# Nanobody design against a bacterial DUF302 protein

The target was a bacterial DUF302 domain-containing protein. Its binding site combined a helical surface with neighboring strand and loop residues, offering both nonpolar side chains and exposed backbone.

Target sequence: MTLGAYGQPRYGITKTLDGVSMDQAVAAVTQALAAEGFGILSEIDVQSTLKQKIDVSIGGYRILGACSPALAHQALSAEPGIGLLMPCNVVVAEEPEGIVVSIVDPVALFEPLRRDDLREFAEQVRGQLTRAMDTL

Starting nanobody (VHH) sequence: DVQLVESGGGLVQAGGSLRLSCAASGFTFSDYDVYWGRQAPGKGREWVSGITAKDDVPAYASSVKGRFTISRDNAKNTLYLQMNNLKPEDTALYYCAKLGPKGTWEQYWGQGTQVTVSS

Backbone model:
Amino acid sequence: MTLGAYGQPRYGITKTLDGVSMDQAVAAVTQALAAEGFGILSEIDVQSTLKQKIDVSIGGYRILGACSPALAHQALSAEPGIGLLMPCNVVVAEEPEGIVVSIVDPVALFEPLRRDDLREFAEQVRGQLTRAMDTL
Amino acid sequence: DVQLVESGGGLVQAGGSLRLSCAASGFTFSDYDVYWGRQAPGKGREWVSGITAKDDVPAYASSVKGRFTISRDNAKNTLYLQMNNLKPEDTALYYCAKLGPKGTWEQYWGQGTQVTVSS
């Protein structure tokens, strides 16, 4: 079973890397995010889980949960329920063209909250994520 | 105590080369991915290159790919960065770094070594 193309989701910041493996891409994005103060708090290996649990084979697909302690504290202080929208998910996925690295766009994610202060905060976070992605 | 101590920086003309070293102590070096970052004056930190603990697999920022080579020597607890064809925009404080265990917010880096590339 194959998944359809990853695409360019409007709620994400997405880039395809040539000439790297899944493990190289995961390490690179992890280290690029660390330079902006983000740590990886969770990781899901979707490929292995689907094969193990339901005997379905897909290409590499990993979901990482990235978070910055200072930014998390700011967000939770402004909106305790915002934990439903955190951490920032990062997808690293295999495709024929290369390895997709895709990070949630926090501006798109926080838009339903309709709060100008959270939009400004989300724009700051998007700037940090974009800088990290641009180094890849 | 985790310590990372960079050396090998200096002043070099554009097109030149430098080799940076990072001496690591206070942790099992071979168990951790390690990486180089840099910070230019008045700018934020930027990832440069990393190398995995598993199989020593390197990765490079697009701005340095083809010019810089990362390597590690686990027997000497040392991380290296060979920088060739240096450009003025490579001028920065270069630091080596490691992350703490997965699921923690711990990040460790050294004081850095200055690289200055004159035109």

All structures and effects on binding described here were predicted by computation, and none was measured. Residues are numbered sequentially along each chain, without an antibody numbering scheme.

In the starting model, the binder's Tyr35 and framework Trp47 met the target helix around Gln31, while its CDR2 lay against target Gln24. Binder framework residues Glu46, Ala61 and Ser62 contacted target Thr135. CDR3 reached from target Ala34 to the strand carrying Ile40, Leu41 and Glu43. Each variant was made from the best design so far and compared with it.

Variant 1. In CDR3, Leu99 was mutated to Tyr and Gly103 to Leu. Leu99 had rested against target Ala34, and Gly103 had formed a backbone-to-backbone hydrogen bond with target Ile40. Predicted binding was weaker, and the starting design was retained. Tyr99 touched target Thr30 and Ala34 and hydrogen-bonded to the backbone of Thr30 and Gln31. Leu103 met target Leu41 but lacked the bond to Ile40. Losing that backbone pairing may have outweighed the new contacts, although the two mutations were not separated.

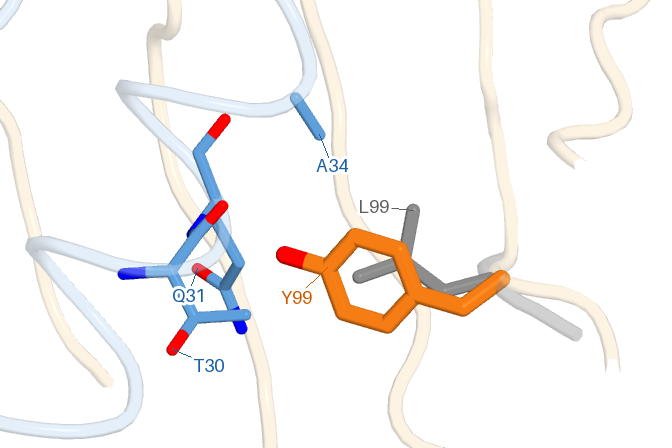
Leu99 to Tyr, with the old side chain in gray, the new one in orange, and target Thr30, Gln31 and Ala34 in blue. Dashes in these pictures mark polar contacts in a single prediction; some don't hold up in repeat predictions, and the text doesn't count them.

Variant 2. Lys102 to Ile was combined with Trp105 to Phe, both in CDR3. The lysine had formed a salt bridge with target Glu43, and the tryptophan had covered target Leu41, Cys67, Ser68 and Pro69. The pair was predicted to stabilize the complex and was carried forward. Ile102 lay against target Ile40 and Leu41, and Phe105 against Gly39, Leu41, Cys67 and Pro69. Covering this largely nonpolar patch may have been worth more than the salt bridge, but neither mutation could be credited alone.

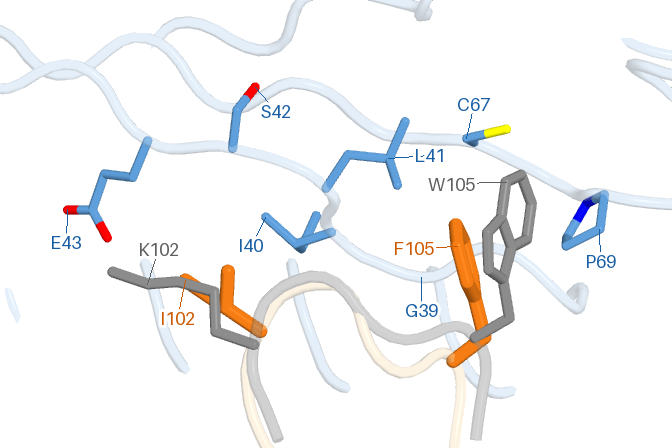
Lys102 to Ile and Trp105 to Phe, beside target Gly39 through Glu43, Cys67 and Pro69.

Variant 3. Gly50 in CDR2, which had only grazed target Gln31, was mutated to Phe. The mutation was predicted to be strongly deleterious and was dropped. The binder could no longer be placed reliably on the target, so no new contacts could be assigned. There was probably too little room for a ring between this position and the target helix.

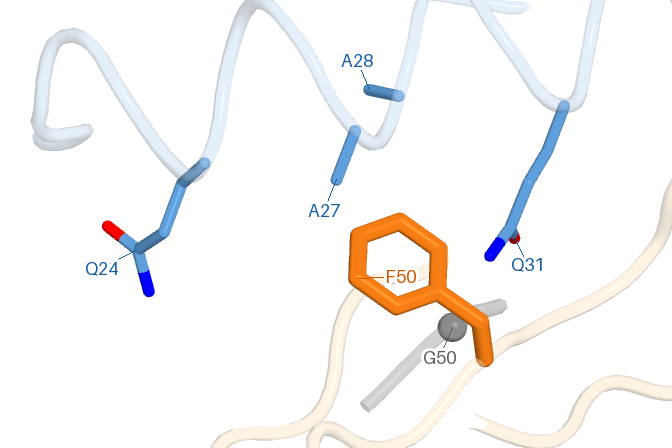
Gly50 to Phe, with target Gln24, Ala27, Ala28 and Gln31.

Variant 4. Gln107 to Tyr replaced a CDR3 side chain that had leaned on target Ala34. Predicted binding was much weaker, so glutamine stayed. Tyr107 kept the Ala34 contact and hydrogen-bonded to the backbone of target Phe38 and Gly39. These contacts did not explain the loss, though a rigid ring may have fitted less comfortably than a flexible amide where the helix gave way to a loop.

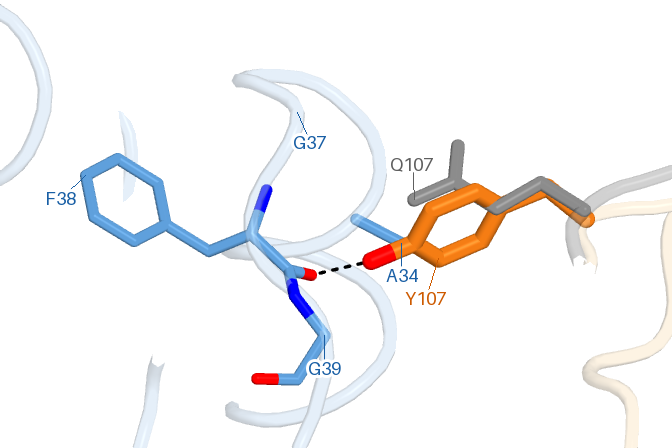
Gln107 to Tyr, near target Ala34, Gly37, Phe38 and Gly39.

Variant 5. In CDR1, Val34 was mutated to Leu and Tyr35 to Asn. Tyr35 had packed against target Gln31, which Val34 had only brushed. The variant was predicted to destabilize the complex greatly and was set aside. Leu34 had no consistent target contact. Asn35 touched and hydrogen-bonded to Gln31, while binder Trp47 lost its own hydrogen bond to that residue. The cost could have come from this rearrangement, from losing the ring, or from a larger residue at position 34 disturbing the nanobody.

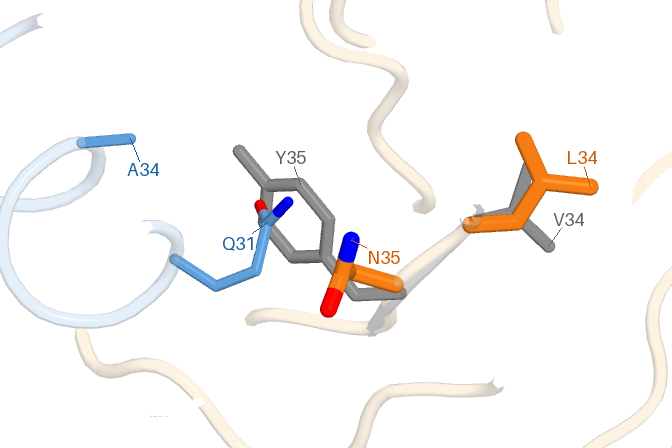
Val34 to Leu and Tyr35 to Asn, with target Gln31 and Ala34.

Variant 6. Val57 to Thr in CDR2 was paired with Thr104 to Ser in CDR3. Val57 had contacted target Gln24, whereas Thr104 had no lasting partner on the target. Together they were predicted to be beneficial, and this became the best design so far. Thr57 still touched Gln24, Ser104 made no steady contact, and binder Lys54 gained a salt bridge with target Asp23. Threonine resembles valine in shape but adds a hydroxyl, which may have suited this polar end of the helix. The share of each mutation remained unknown.

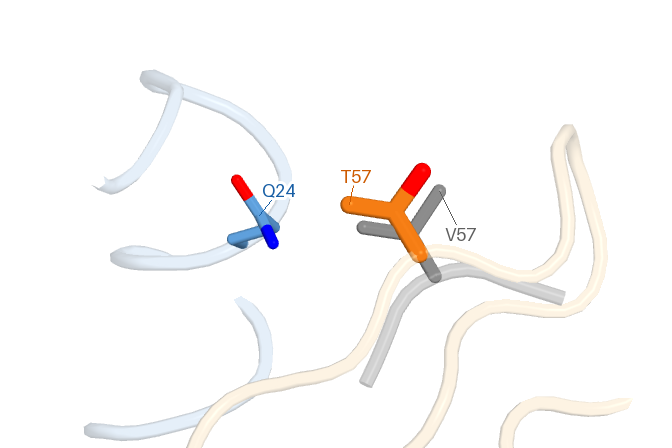
Val57 to Thr, next to target Gln24.

Variant 7. CDR2 received Thr52 to Arg and Lys54 to Asn. Thr52 had been in marginal contact with target Ala27, and Lys54 had paired with target Asp23. Predicted binding became far weaker, and neither mutation was kept. Arg52 packed against Ala27 and binder Glu46 touched target Thr135, but Asn54 had no stable contact. Loss of the salt bridge was a plausible cause, as was crowding by the long arginine.

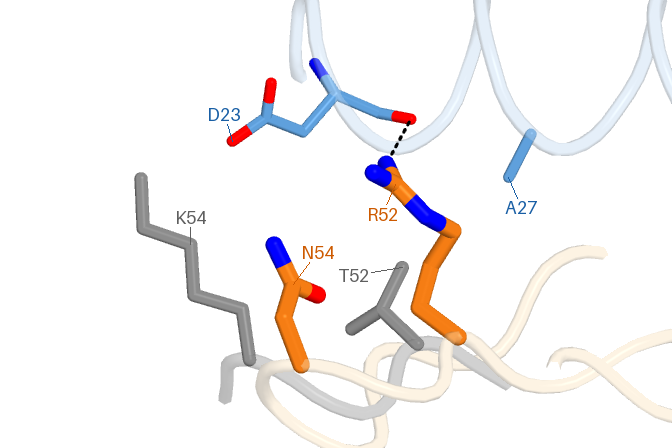
Thr52 to Arg and Lys54 to Asn, with target Asp23 and Ala27.

Variant 8. Tyr35 was mutated to Gln and Phe105 to Ile. The tyrosine had lain on target Gln31, and the phenylalanine on target Gly39, Leu41, Cys67 and Pro69. The combination was predicted to be about neutral and was not adopted. Gln35 touched Gln31 and hydrogen-bonded to its backbone, while Ile105 kept the ring's partners except Cys67. Elsewhere, binder Gly50 gained a hydrogen bond to the target, and Pro58 and Gln107 lost theirs. Gains and losses may have balanced, suggesting that neither aromatic ring was indispensable.

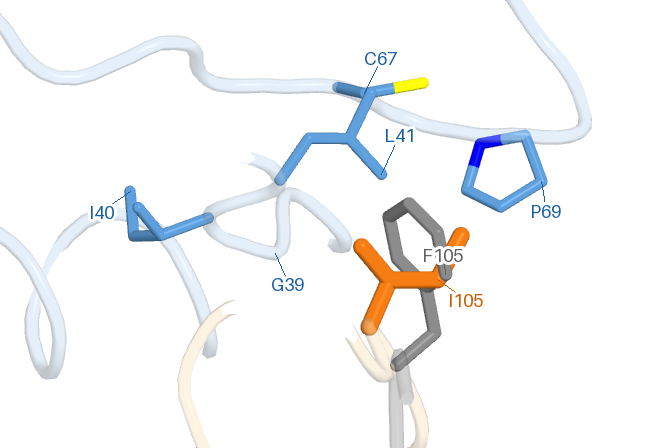
Phe105 to Ile, among target Gly39, Ile40, Leu41, Cys67 and Pro69.

Variant 9. Ala59 to Tyr in CDR2 accompanied Gln107 to Leu. Ala59 had lightly touched target Gln24 and Ala28. Gln107 had rested on target Ala34 and, in the best design so far, also hydrogen-bonded to its backbone. The pair was predicted to be highly deleterious and was discarded. Tyr59 contacted target Ala27, Ala28 and Gln31, with a hydrogen bond to the last, but Leu107 scarcely reached Ala34. Leucine's side chain cannot form hydrogen bonds, which probably contributed, although the tyrosine may also have crowded the helix.

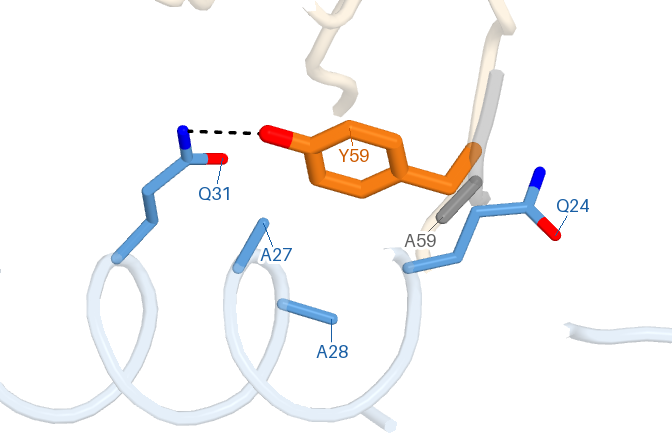
Ala59 to Tyr, with target Gln24, Ala27, Ala28 and Gln31.

Variant 10. Ile102, then in contact with target Ile40 and Ser42, was mutated to Tyr. A large destabilization of the complex was predicted, and isoleucine remained. Tyr102 still touched Ile40 but met target Glu43 in place of Ser42. A compact aliphatic side chain seemed to fit this strand better than a long ring with a polar tip.

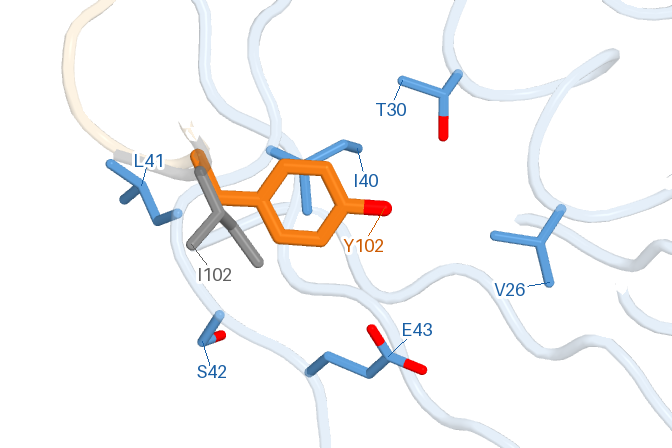
Ile102 to Tyr, with target Val26, Thr30 and Ile40 through Glu43.

Variant 11. Asp33 to Tyr altered a CDR1 residue that had just skimmed target Ala27 and Gln31. Predicted binding was much weaker, and the mutation was rejected. No dependable model of the complex emerged, leaving the cause uncertain. The ring may have been too large for the space beside the helix, or the aspartate may have helped shape the binder's loops.

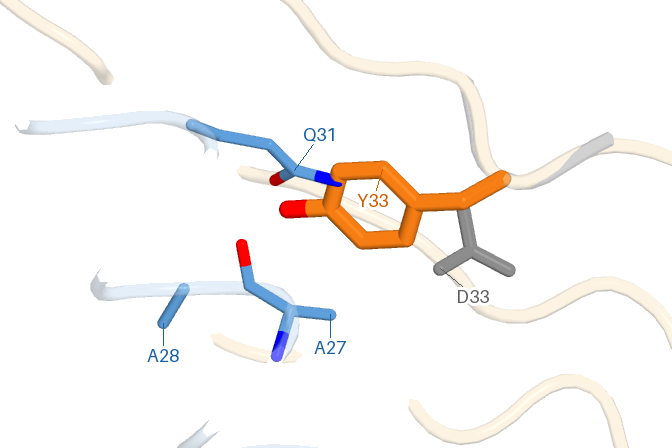
Asp33 to Tyr, laid onto the earlier design's pose, with target Ala27, Ala28 and Gln31.

Variant 12. Pro58 in CDR2, whose backbone had hydrogen-bonded to target Gln24, was mutated to Asn. Predicted binding was essentially unchanged, and proline was kept. Asn58 made the same backbone bond, which likely explained the tolerance. Other shifts may have offset each other: binder Tyr35 gained contacts with target Ala34 and Ala35, for example, while the salt bridge from binder Lys54 to target Asp23 disappeared. That bridge therefore did not appear essential.

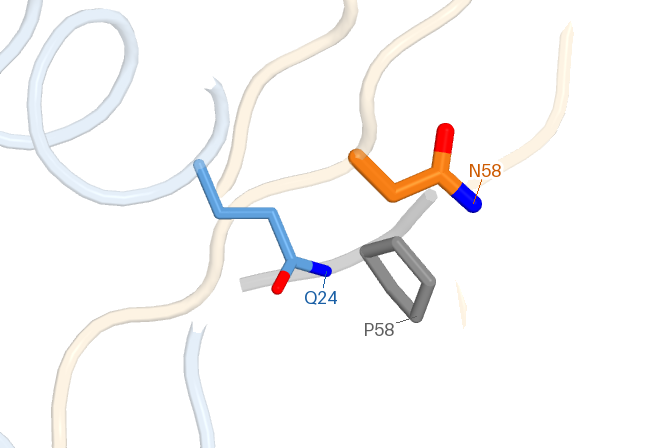
Pro58 to Asn, beside target Gln24.

Variant 13. Gly50 to Glu placed a charged side chain where glycine had made only glancing contact with target Gln31. This was predicted to destabilize the complex severely, so glycine stayed. As with phenylalanine, the binder's position on the target was too uncertain to interpret. Similar results from such different side chains pointed to a shortage of space, or to a need for glycine's backbone flexibility.

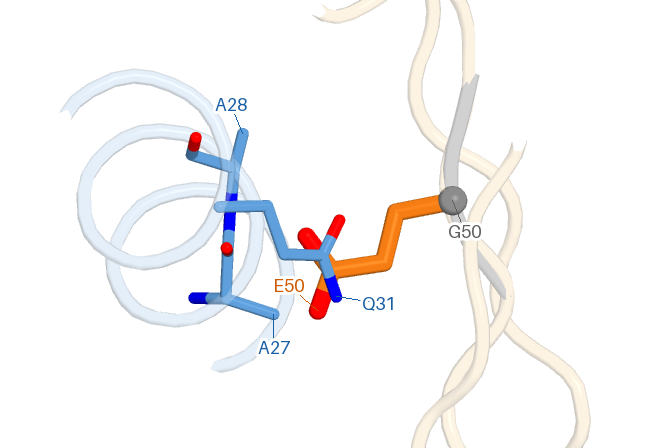
Gly50 to Glu, superimposed on the earlier design's pose, with target Ala27, Ala28 and Gln31.

Variant 14. Gln107, which had touched target Ala34 and hydrogen-bonded to its backbone, was mutated to Ile. The mutation was predicted to be strongly deleterious and was not retained. Ile107 contacted target Ala34 and Gly37 without a hydrogen bond, and binder Ile102 lost contact with target Ile40. Taken with the tyrosine and leucine variants, this suggested that position 107 needed both a slender, flexible shape and a polar end able to bond to the target backbone.

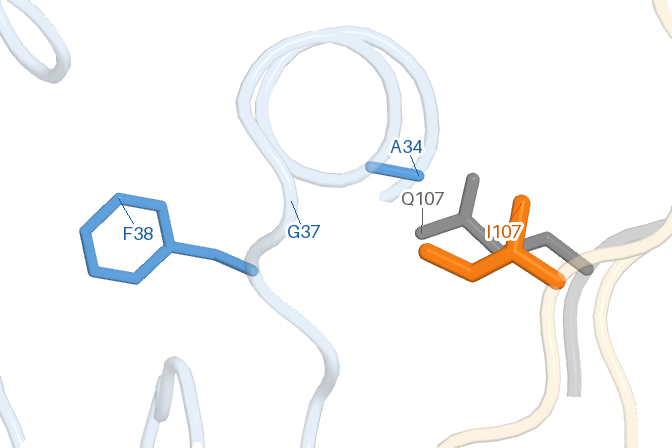
Gln107 to Ile, near target Ala34, Gly37 and Phe38.

Variant 15. Tyr35 to Phe removed the hydroxyl from a ring that had rested on target Gln31. Predicted binding was stronger, making this the best design so far. Phe35 preserved the Gln31 contact. Binder Gln107 moved its hydrogen bond from the backbone of target Ala34 to that of Phe38, and binder Trp109 gained contact with target Ala35. The hydroxyl had made no hydrogen bond to the target, so removing it may have spared the cost of burying a polar group and let neighboring residues settle.

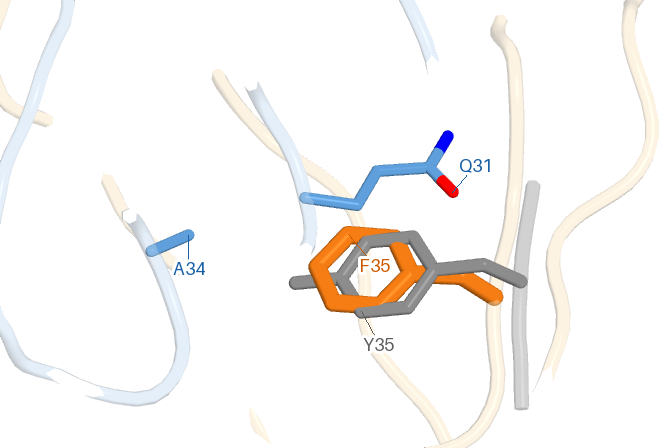
Tyr35 to Phe, with target Gln31 and Ala34.

Variant 16. Phe35 to Tyr was combined with Gly103 to Asn. Phe35 had contacted target Gln31, and Gly103 had paired with the backbone of target Ile40. The variant was predicted to be deleterious and was dropped. Tyr35 still touched Gln31, and Asn103 kept the backbone bond while adding contact with target Leu41. Binder Gln107 returned its hydrogen bond to target Ala34, and binder Trp109 lost target Ala35. Undoing the previous mutation probably explained at least part of the loss, leaving the asparagine's effect unclear.

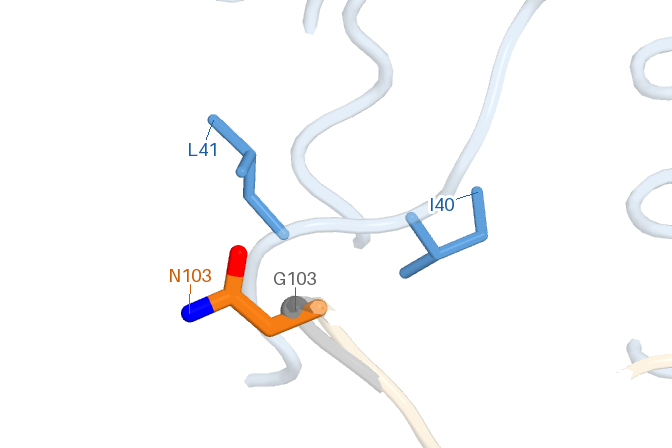
Gly103 to Asn, beside target Ile40 and Leu41.

Variant 17. Gly103, the backbone partner of target Ile40, was mutated on its own to Phe. This was predicted to destabilize the complex, and glycine was retained. Phe103 kept the hydrogen bond and added contact with target Leu41, so the contacts alone did not account for the result. Every variant with a side chain here had weaker predicted binding, perhaps because glycine let CDR3 meet the strand with less strain.

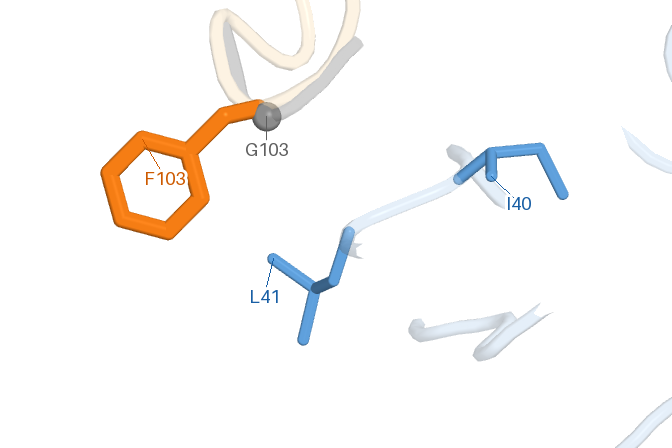
Gly103 to Phe, with target Ile40 and Leu41.

The best design overall was variant 15, which carried Tyr35 to Phe, Val57 to Thr, Lys102 to Ile, Thr104 to Ser and Trp105 to Phe. Its predicted binding was far stronger than that of the starting design, and its interface was modelled with confidence.

Final sequence: DVQLVESGGGLVQAGGSLRLSCAASGFTFSDYDVFWGRQAPGKGREWVSGITAKDDTPAYASSVKGRFTISRDNAKNTLYLQMNNLKPEDTALYYCAKLGPIGSFEQYWGQGTQVTVSS

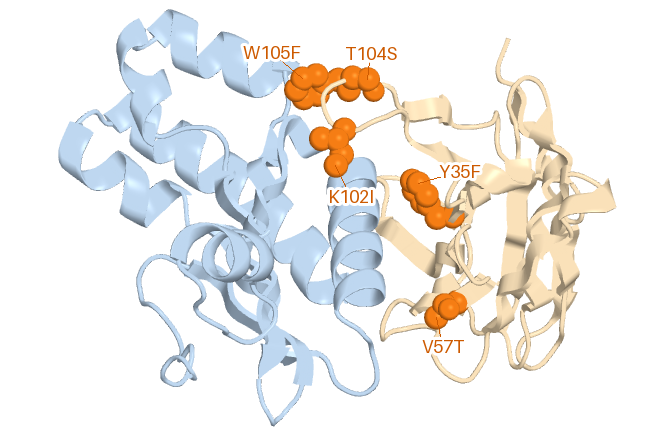
The whole final complex, with the target in pale blue, the binder in pale orange, and side chains that differ from the start as orange spheres.

Along the target's helices, the predictions favored binder Phe35 and Trp47 around target Gln31, with phenylalanine preferred to tyrosine at position 35. Binder Leu99 and Trp109 covered target Ala34 and Ala35. At the polar end, binder Thr57 and Lys54 met target Gln24 and Asp23, while position 58 bonded through its backbone and tolerated asparagine. Binder Ala61 and Ser62 held target Thr135, though no framework position was varied.

At the target's strand and loop, the predictions favored a compact nonpolar residue at binder position 102, a moderately sized hydrophobic one at 105, glycine at 103 for backbone pairing with target Ile40, and glutamine at 107 to reach exposed backbone. They argued against replacing Gly50 or Gly103, placing tyrosine at 33 or 102, and putting aromatic or branched nonpolar residues at 107. Added bulk often made new contacts without improving predicted binding, and every retained mutation left its side chain similar in size or smaller.